# Fitting a minibinder to a deazaflavin-dependent nitroreductase

The site on this deazaflavin-dependent nitroreductase from Mycobacteriales mixes greasy and aromatic side chains with arginines and exposed backbone. How can an 85-residue minibinder cover the oily surface without stranding the polar groups?

Target: MAVFDPDKKPDQLDSPIVSTIIKLGSRAHTAVYKLTGGRFGETWRIGAGLKKPAPVCLLTTIGRKSGQPRTAPLIYLRRGDAFVVVASQGGSAKHPAWYLNLRDNPQVTIQLGKEKYDLVAHTATDAERAGLWPDLVKVYADYDTYAAWTDREIPVVICKPAAAA

Starting binder: QPFTKEDIIDFVIFIQVYNQVLKEEEEKGEEGLSPEEQAKKRQKRMEELLKELTGKSAKEFQKKFGKNFSNKEEFKLALFFLFAQ

Co-folded model of the target and the binder:
């Protein structure tokens, strides 16, 4: 796969055809991951992943319009008992649906391999984001490229267990 | 020619099997193999896993890849961003 020019957002990134392929591909990835317990689908080796494979989990959020669970495969950083994910959508001008869902309902589930974690999501504060961003780029260097392509501040989301009551 | 939902599914499966084979190679350390020997071993392992997961032969995937993926810029771009959500 050719490396994208970091100074030039691809003209077709926001096209309906590319969006459709990404949505169907993400559904296929999710299905394979679930059916195999993550034997297939736990690693991302495209883009920045060609040089440094990135880990992949499944995030399930509650659809803000449908009320139904919606699952997406995401690159993640593990920090203690927290999972950190990035709402980059490849530098698109719009937030991904899973981010909008968890803003409305922060109760989320992450599947890693065969294990499932019930978590509470929050958008990182500016200070939290600044502290996490270097490690996120170490996991997947293209996050810097995506951030440069858009005026949208790409959210960083911290998913961690609920505090003990 | 437009690609189908089956084409997208097959490509995702192919990519994930390829990723798994590379992971196995990294874990096992295949010292002493020539590039030709490594390529043959990789191809054989790809065929095994594709058949296990889908019941289809590697030739079916290779034929579909050559026909459905070449020269489609939108598909190449989507592959790059497939999991950047």
């Amino acid at each position: 796969m050719a490396v994208f020019d970091p100074d030039k957002k691809p003209d077709q990134l926001d096209s309906p055809i590319v969006s459709t392929i990404i949505k169907l591909g993400s559904r296929a990835h999710t299905a394979v991951y679930k059916l195999t317990g993550g034997r297939f689908g736990e690693t991302w080796r495209i883009g920045a992943g060609l040089k440094k494979p990135a880990p992949v989990c499944l995030l399930t959020t509650i659809g803000r319009k449908s009320g139904q669970p919606r699952t997406a495969p995401l690159i993640y950083l593990r920090r203690g008992d927290a999972f950190v994910v990035v709402a980059s959508q490849g530098g698109s001008a719009k937030h991904p649906a899973w981010y909008l869902n968890l803003r409305d309902n922060p109760q989320v589930t992450i599947q890693l391999g065969k294990e499932k974690y019930d978590l509470v999501a929050h958008t990182a504060t500016d200070a939290e984001r600044a502290g996490l961003w270097p490690d996120l780029v170490k996991v997947y260097a293209d996050y810097d490229t995506y951030a440069a392509w858009t005026d949208r501040e790409i959210p960083v989301v911290i998913c961690k267990p609920a505090a003990a009551a | 020619q437009p690609f189908t939902k089956e084409d997208i599914i097959d490509f995702v499966i192919f990519i994930q099997v390829y990723n798994q084979v590379l992971k196995e190679e990294e874990e096992k350390g295949e010292e002493g193999l020539s590039p030709e020997e490594q390529a043959k071993k990789r191809q054989k392992r790809m065929e095994e896993l594709l058949k296990e997961l889908t019941g289809k032969s590697a030739k079916e995937f290779q034929k579909k890849f050559g026909k459905n993926f070449s020269n489609k810029e939108e598909f190449k771009l989507a592959l790059f961003f497939l999991f950047a959500q």

All structures and binding outcomes here are computed, not measured. Each step mutates the running best, initially the starting binder. Residues belong to the binder unless assigned to the target.

## Step 1

Q: Leu53, in helix 2, rests on target Phe40. Is predicted binding impaired by L53F?

A: Yes, impaired. The ring also reaches target Val32 and Thr36, so the added contacts do not explain the loss. Leucine stays.

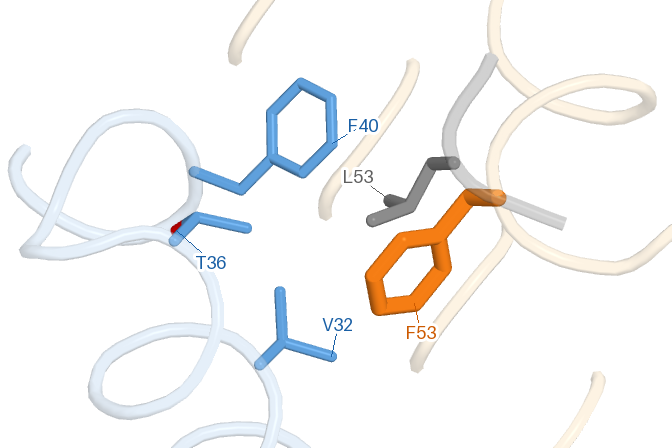
L53F beside target Val32, Thr36 and Phe40, with the old side chain gray, the new orange and the target's residues blue. In every panel, a dashed line is a polar contact in that particular model; the text follows the consensus of the predictions, so the two can differ.

## Step 2

Q: Phe80, in helix 4, touches target Phe4. Is F80I bad news for predicted binding?

A: Neither good nor bad. Isoleucine meets target Val3 and Phe4, apparently an adequate greasy substitute, but is not adopted.

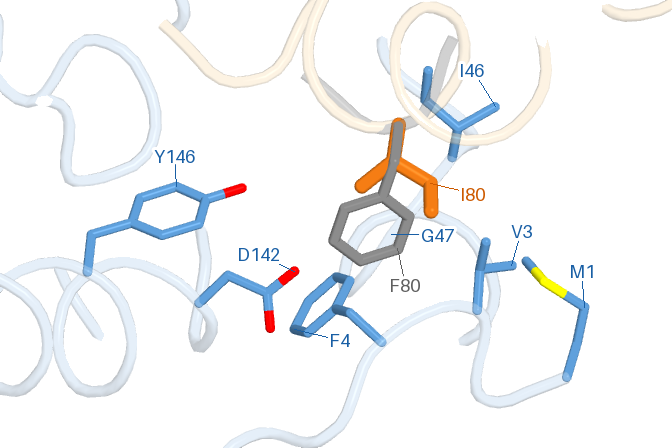
F80I near target Val3 and Phe4.

## Step 3

Q: In helix 1, Val12 contacts target Gly25, Ala28 and His29, and Val17 target Phe40. Ala78 and Phe81 graze target Ile21 and Ile22, respectively. Assess whether V12I, V17W, A78I and F81V together damage modelled binding.

A: They do; predicted binding suffers badly, and no reliable pose emerges. Crowding at 12 or 17 is plausible but unproven. All are dropped.

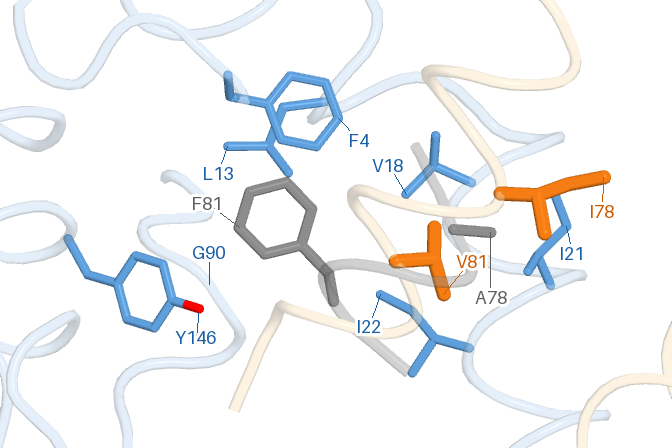
F81V and A78I near target Ile21 and Ile22.

## Step 4

Q: Ile8 lies against target Ile21 and Leu24, while Glu52 forms a salt bridge with target Arg39. Tell me if I8L with E52V compromises computed binding.

A: Yes, severely in the prediction, leaving the placement uncertain. Valine cannot pair with arginine, though the reshaped side chain at 8 may also matter. Neither is kept.

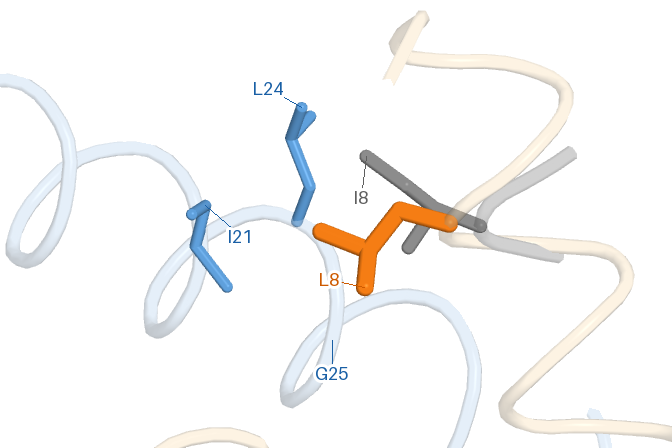
I8L near target Ile21, Leu24 and Gly25.

## Step 5

Q: Leu22 leans on target Arg45; Leu79 has no lasting target contact. Is the variant with L22D and L79H predicted to bind less well than the running best?

A: Yes, weaker binding is predicted, and both are rejected. Aspartate could attract arginine, but without a trustworthy pose neither mutation can be interpreted.

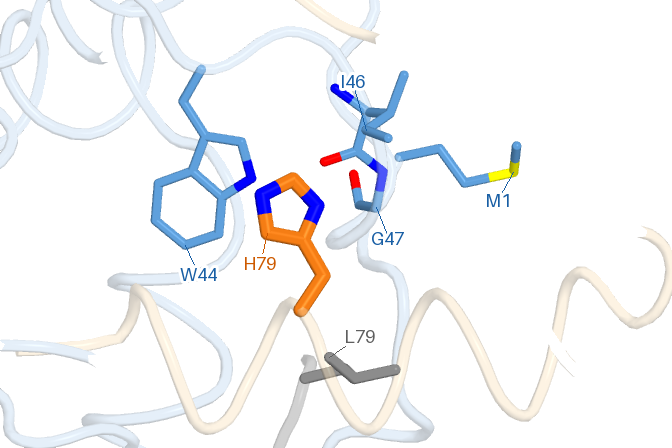
L79H near target Trp44 and Ile46.

## Step 6

Q: Leu53 still covers target Phe40. If the running best acquires L53Q, which way would predicted binding move?

A: Sharply downward, with no convincing pose. A polar amide probably suits this aromatic patch poorly, so leucine remains.

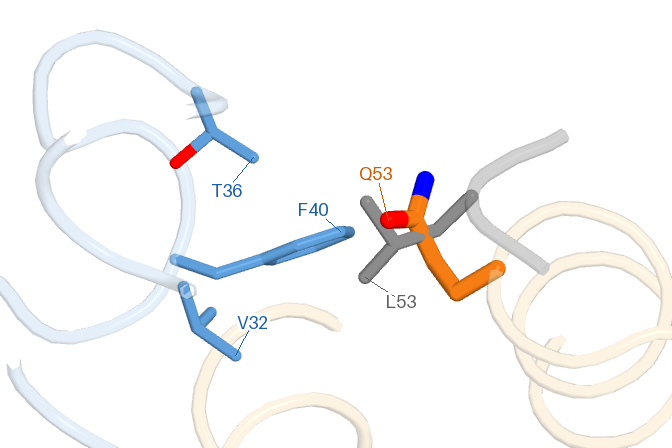
L53Q beside target Val32, Thr36 and Phe40.

## Step 7

Q: Asn19 hydrogen-bonds to the target's Thr43 backbone and touches its Arg45; Leu79 has no steady partner. Is predicted binding impaired by N19R with L79M?

A: Yes, greatly, and the pose is unresolved. A new positive charge beside target Arg45 may be repelled, although that mutation is not tested alone. Both are discarded.

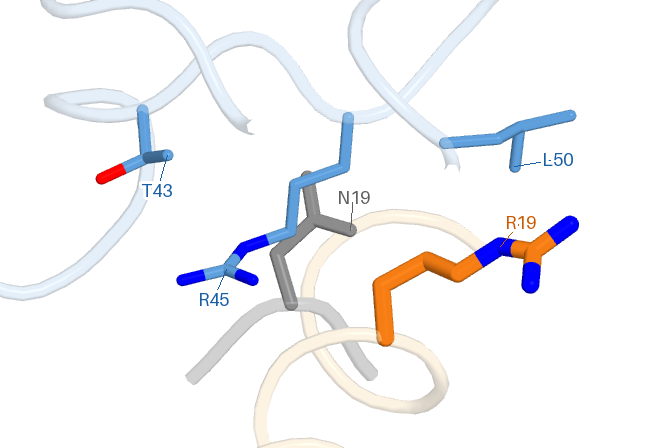
N19R near target Thr43 and Arg45.

## Step 8

Q: Val17 touches target Phe40, Asn19 meets target Thr43 and Arg45, and Ala84 brushes target Gln89 and Gly90. Are V17K, N19M and A84L bad news for predicted binding?

A: Yes, very bad news, with no dependable pose. Methionine cannot make asparagine's hydrogen bond, and lysine brings charge to an oily patch; either could contribute. None is retained.

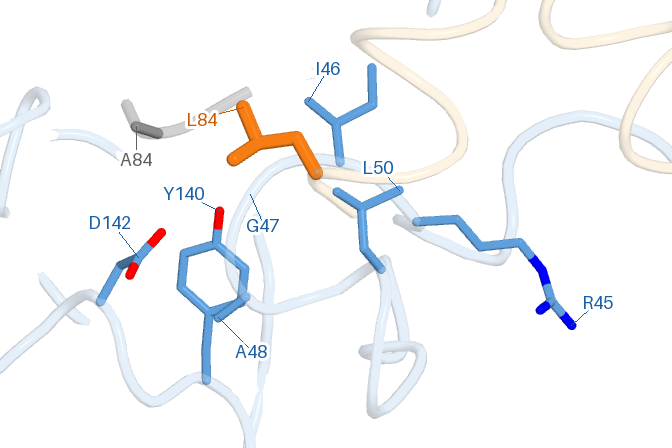
A84L, overlaid on the earlier design's pose, near target Arg45, Ile46 and Tyr140.

## Step 9

Q: Ile9 sits against target Ala28, and Val17 against target Phe40. Assess whether I9L with V17W damages modelled binding.

A: It does; predicted binding suffers heavily and the placement is unclear. V17W also appears in step 3, hinting that tryptophan is too bulky, but I9L may share responsibility. Both are dropped.

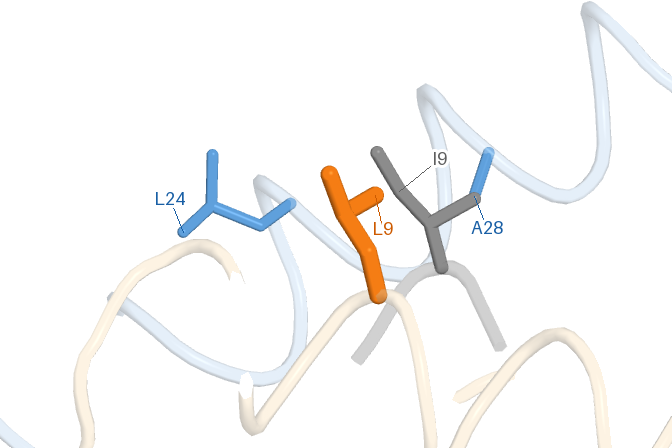
I9L near target Leu24 and Ala28.

## Step 10

Q: Neither Phe14 nor Leu79 consistently touches the target. Tell me if F14Y with L79Y compromises computed binding.

A: It doesn't; predicted binding strengthens, and both enter the running best. Tyr79 settles against target Trp44 and Ile46, while Tyr14 still lacks a steady partner. Elsewhere, Gln16 gains a hydrogen bond to target His29. The new aromatic packing may help, though the pair is not separated.

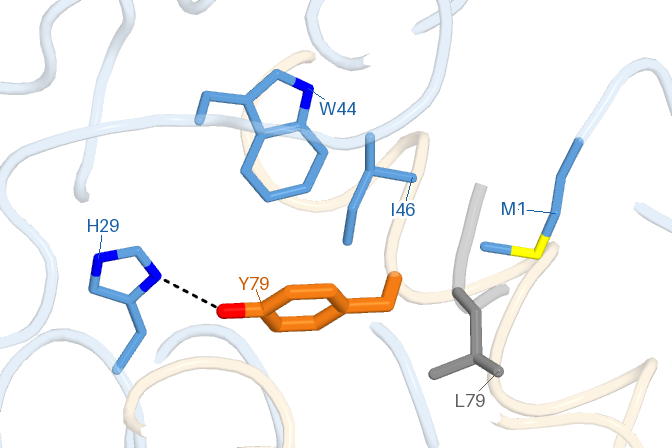
L79Y beside target Trp44 and Ile46.

## Step 11

Q: Ile8 covers target Ile21 and Leu24. Is the I8S variant expected to bind less well than the running best?

A: Yes, much weaker binding is predicted. Serine reaches only target Leu24, and hydrogen bonds from Gln16 and Gln85 disappear. It is probably too small and polar for this greasy helix face. Isoleucine stays.

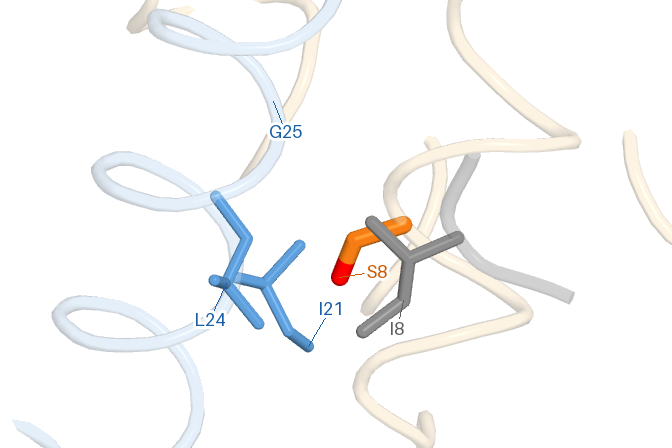
I8S beside target Ile21 and Leu24.

## Step 12

Q: Gln16 hydrogen-bonds to target His29 and the Gly41 backbone, and Leu53 touches target Phe40. Phe83 nestles among target His29, Trp44, Val56, Pro73 and Ile75. With Q16D, L53M and F83S, where would predicted binding move?

A: Far downward, so none survives. Asp16 loses those bonds and touches target Val32, Met53 meets target Thr36 and Phe40, and Ser83 holds no steady contact. Vacating that largely hydrophobic pocket is one likely cost.

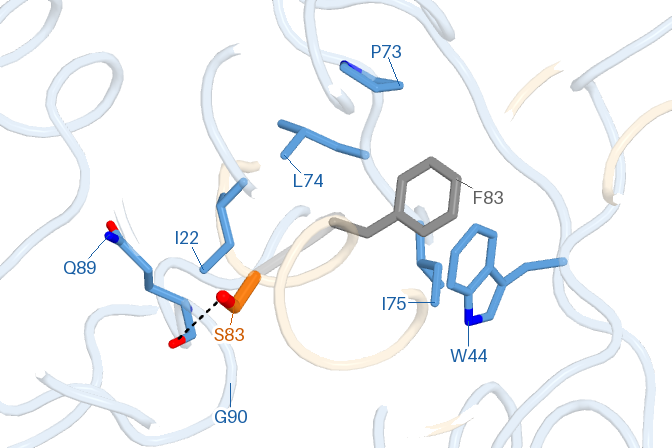
F83S near target Trp44, Pro73 and Ile75.

## Step 13

Q: Phe80 now contacts target Met1, Phe4, Ile46 and Gly47. Is predicted binding impaired by F80Y?

A: Not at all; it is enhanced, and F80Y joins the running best. Yet Tyr80 has no consistent target partner, and Phe81 and Gln85 lose contacts too. The contacts leave this gain unexplained.

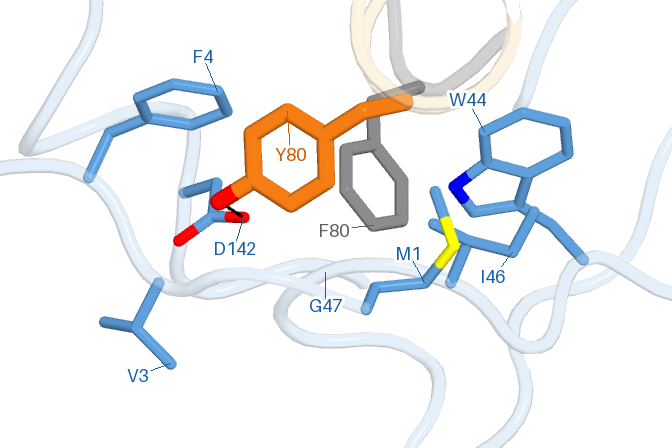
F80Y near target Met1, Phe4 and Ile46.

## Step 14

Q: Gln16 touches target His29 and hydrogen-bonds to the target's Gly41 backbone. Leu82 skims target Trp44, Phe83 now lacks a steady partner, and Ala84 grazes target Gln89. Are Q16L, L82V, F83Q and A84P bad news for predicted binding?

A: No, good news, and all are carried forward. The pose shifts, and Pro84 fills the pocket of target His29, Trp44, Val56, Pro73, Leu74 and Ile75. Leu16, Val82 and Gln83 all contact target Trp44, and Gln83 hydrogen-bonds to target Tyr140 and Tyr146. Burying nonpolar surface while satisfying the tyrosine hydroxyls plausibly helps, but the credit belongs to the set.

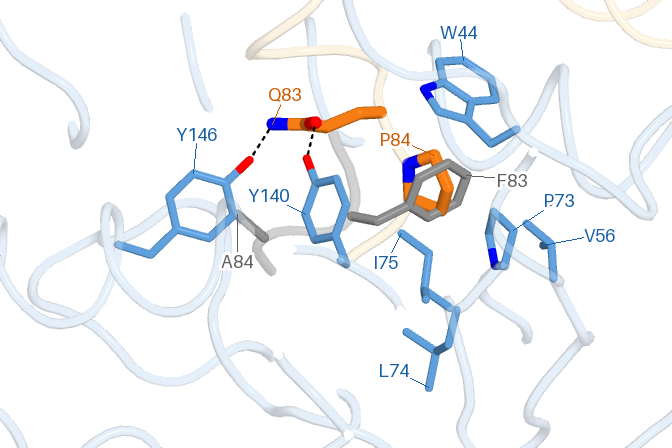
F83Q and A84P near target Trp44, Pro73, Tyr140 and Tyr146, with the old binder overlaid on the new pose.

## Step 15

Q: Ile9 touches target Ala28, Val12 meets target Gly25, Ala28 and His29, and Ala78 brushes target Phe4. Assess whether I9L, V12P and A78D damage modelled binding.

A: They do; predicted binding falls steeply. Leu9 moves to target Leu24, Pro12 loses target His29, and Asp78 finds no stable partner. Proline lacks a backbone NH and may distort helix 1 midway. All are rejected.

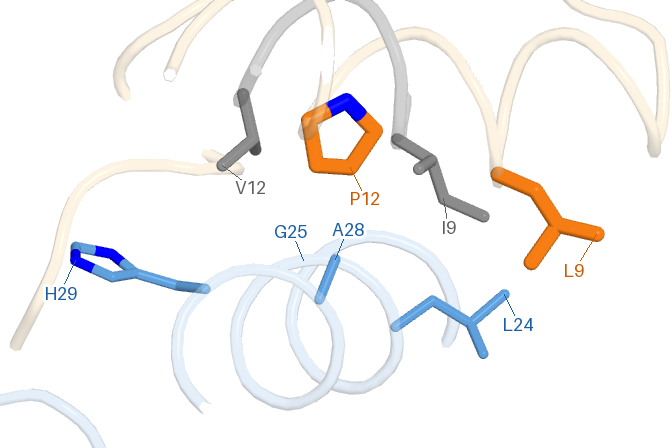
V12P and I9L along target Leu24, Gly25, Ala28 and His29.

## Step 16

Q: Lys5 contacts target Val3 and Leu24, Ile15 target Trp44, and Leu22 target Arg45; Lys23 grazes target Glu42. Tell me if K5T, I15A, L22Y and K23E compromise computed binding.

A: Yes, predicted binding is compromised, despite Glu23 forming a salt bridge with target Arg45 and a hydrogen bond to target Thr43. Ala15 and Tyr22 keep their partners, but Thr5 loses target Val3 and the pose shifts. Lost packing may outweigh the polar gains. None is kept.

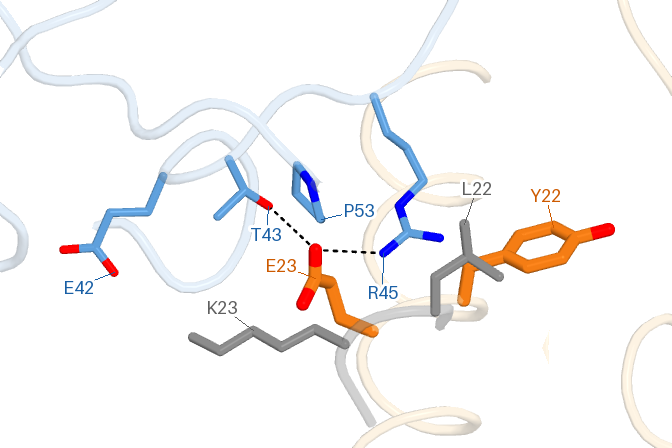
K23E and L22Y beside target Thr43 and Arg45.

## Step 17

Q: Lys5 lies on target Val3 and Leu24, Gln20 touches target Phe40, and Ala78 skims target Phe4. Is the variant with K5P, Q20K and A78L predicted to bind less well than the running best?

A: No; better binding is predicted, and all enter the running best. Pro5 and Lys20 keep those partners, Leu78 grazes target Ile21, and Tyr18 gains target Leu50. Proline may steady the start of helix 1, but Lys20 nears the like-charged target Arg39, so the cause is uncertain.

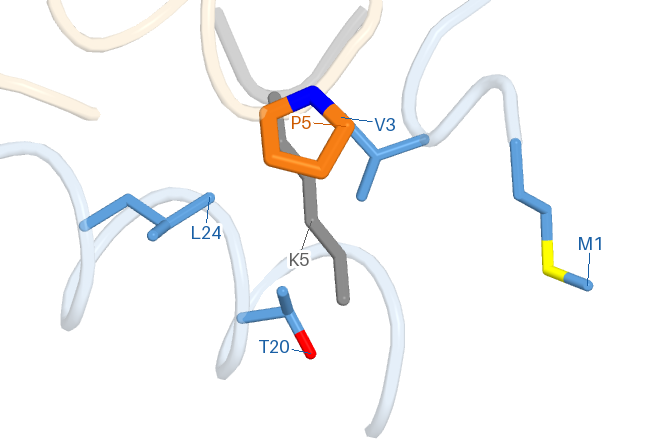
K5P beside target Val3 and Leu24.

## Step 18

Q: Tyr18 rests on target Leu50. If the running best acquires Y18R, which way would predicted binding move?

A: Probably nowhere. Arg18 makes no lasting contact, suggesting that this packing is dispensable or offset by rearranged hydrogen bonds from Tyr79 and Gln83. Tyrosine stays.

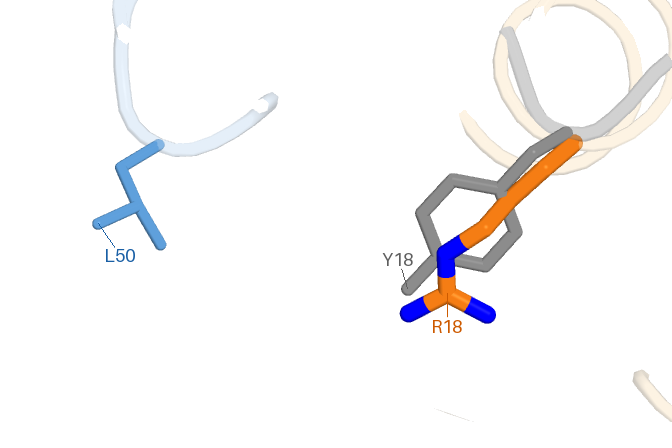
Y18R near target Leu50.

## What this target wants

The best design comes from step 17 and carries K5P, F14Y, Q16L, Q20K, A78L, L79Y, F80Y, L82V, F83Q and A84P. Its modelled interface is confident, and its predicted binding far exceeds that of the starting binder.

Final binder: QPFTPEDIIDFVIYILVYNKVLKEEEEKGEEGLSPEEQAKKRQKRMEELLKELTGKSAKEFQKKFGKNFSNKEEFKLLYYFVQPQ

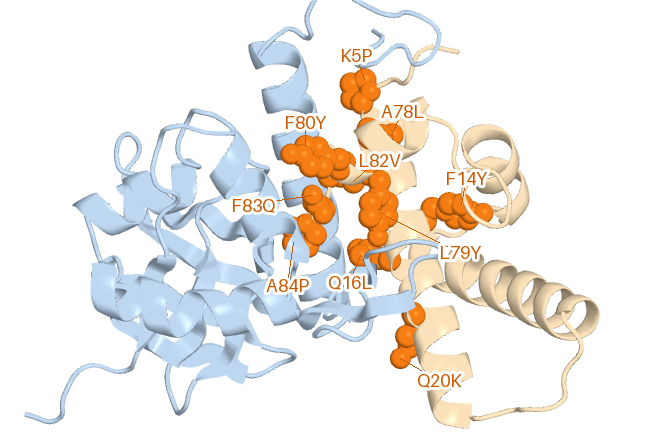
The final complex, target pale blue and binder pale orange, with side chains that differ from the start as orange spheres.

The predictions favor nonpolar Ile8, Ile9, Val12 and Leu16 along the target helix from Leu24 to Val32, with Val17 and Leu53 on target Phe40. Single mutations support positions 8 and 53 most directly. The favored designs also keep Asn19 and Glu26 by target Arg45, and Glu52 paired with target Arg39.

At the binder's C-terminal end, they favor Tyr79 and Val82 against target Trp44, tyrosine at 80, hydrogen-bonding Gln83 by the target's tyrosines, and compact Pro84 in the adjoining pocket. Except for Tyr80, this evidence comes from grouped mutations.

The predictions argue against serine at 8 and either glutamine or phenylalanine at 53. More tentatively, they disfavor tryptophan at 17, proline at 12, replacing Asn19, and leaving the pocket beside target Trp44 empty.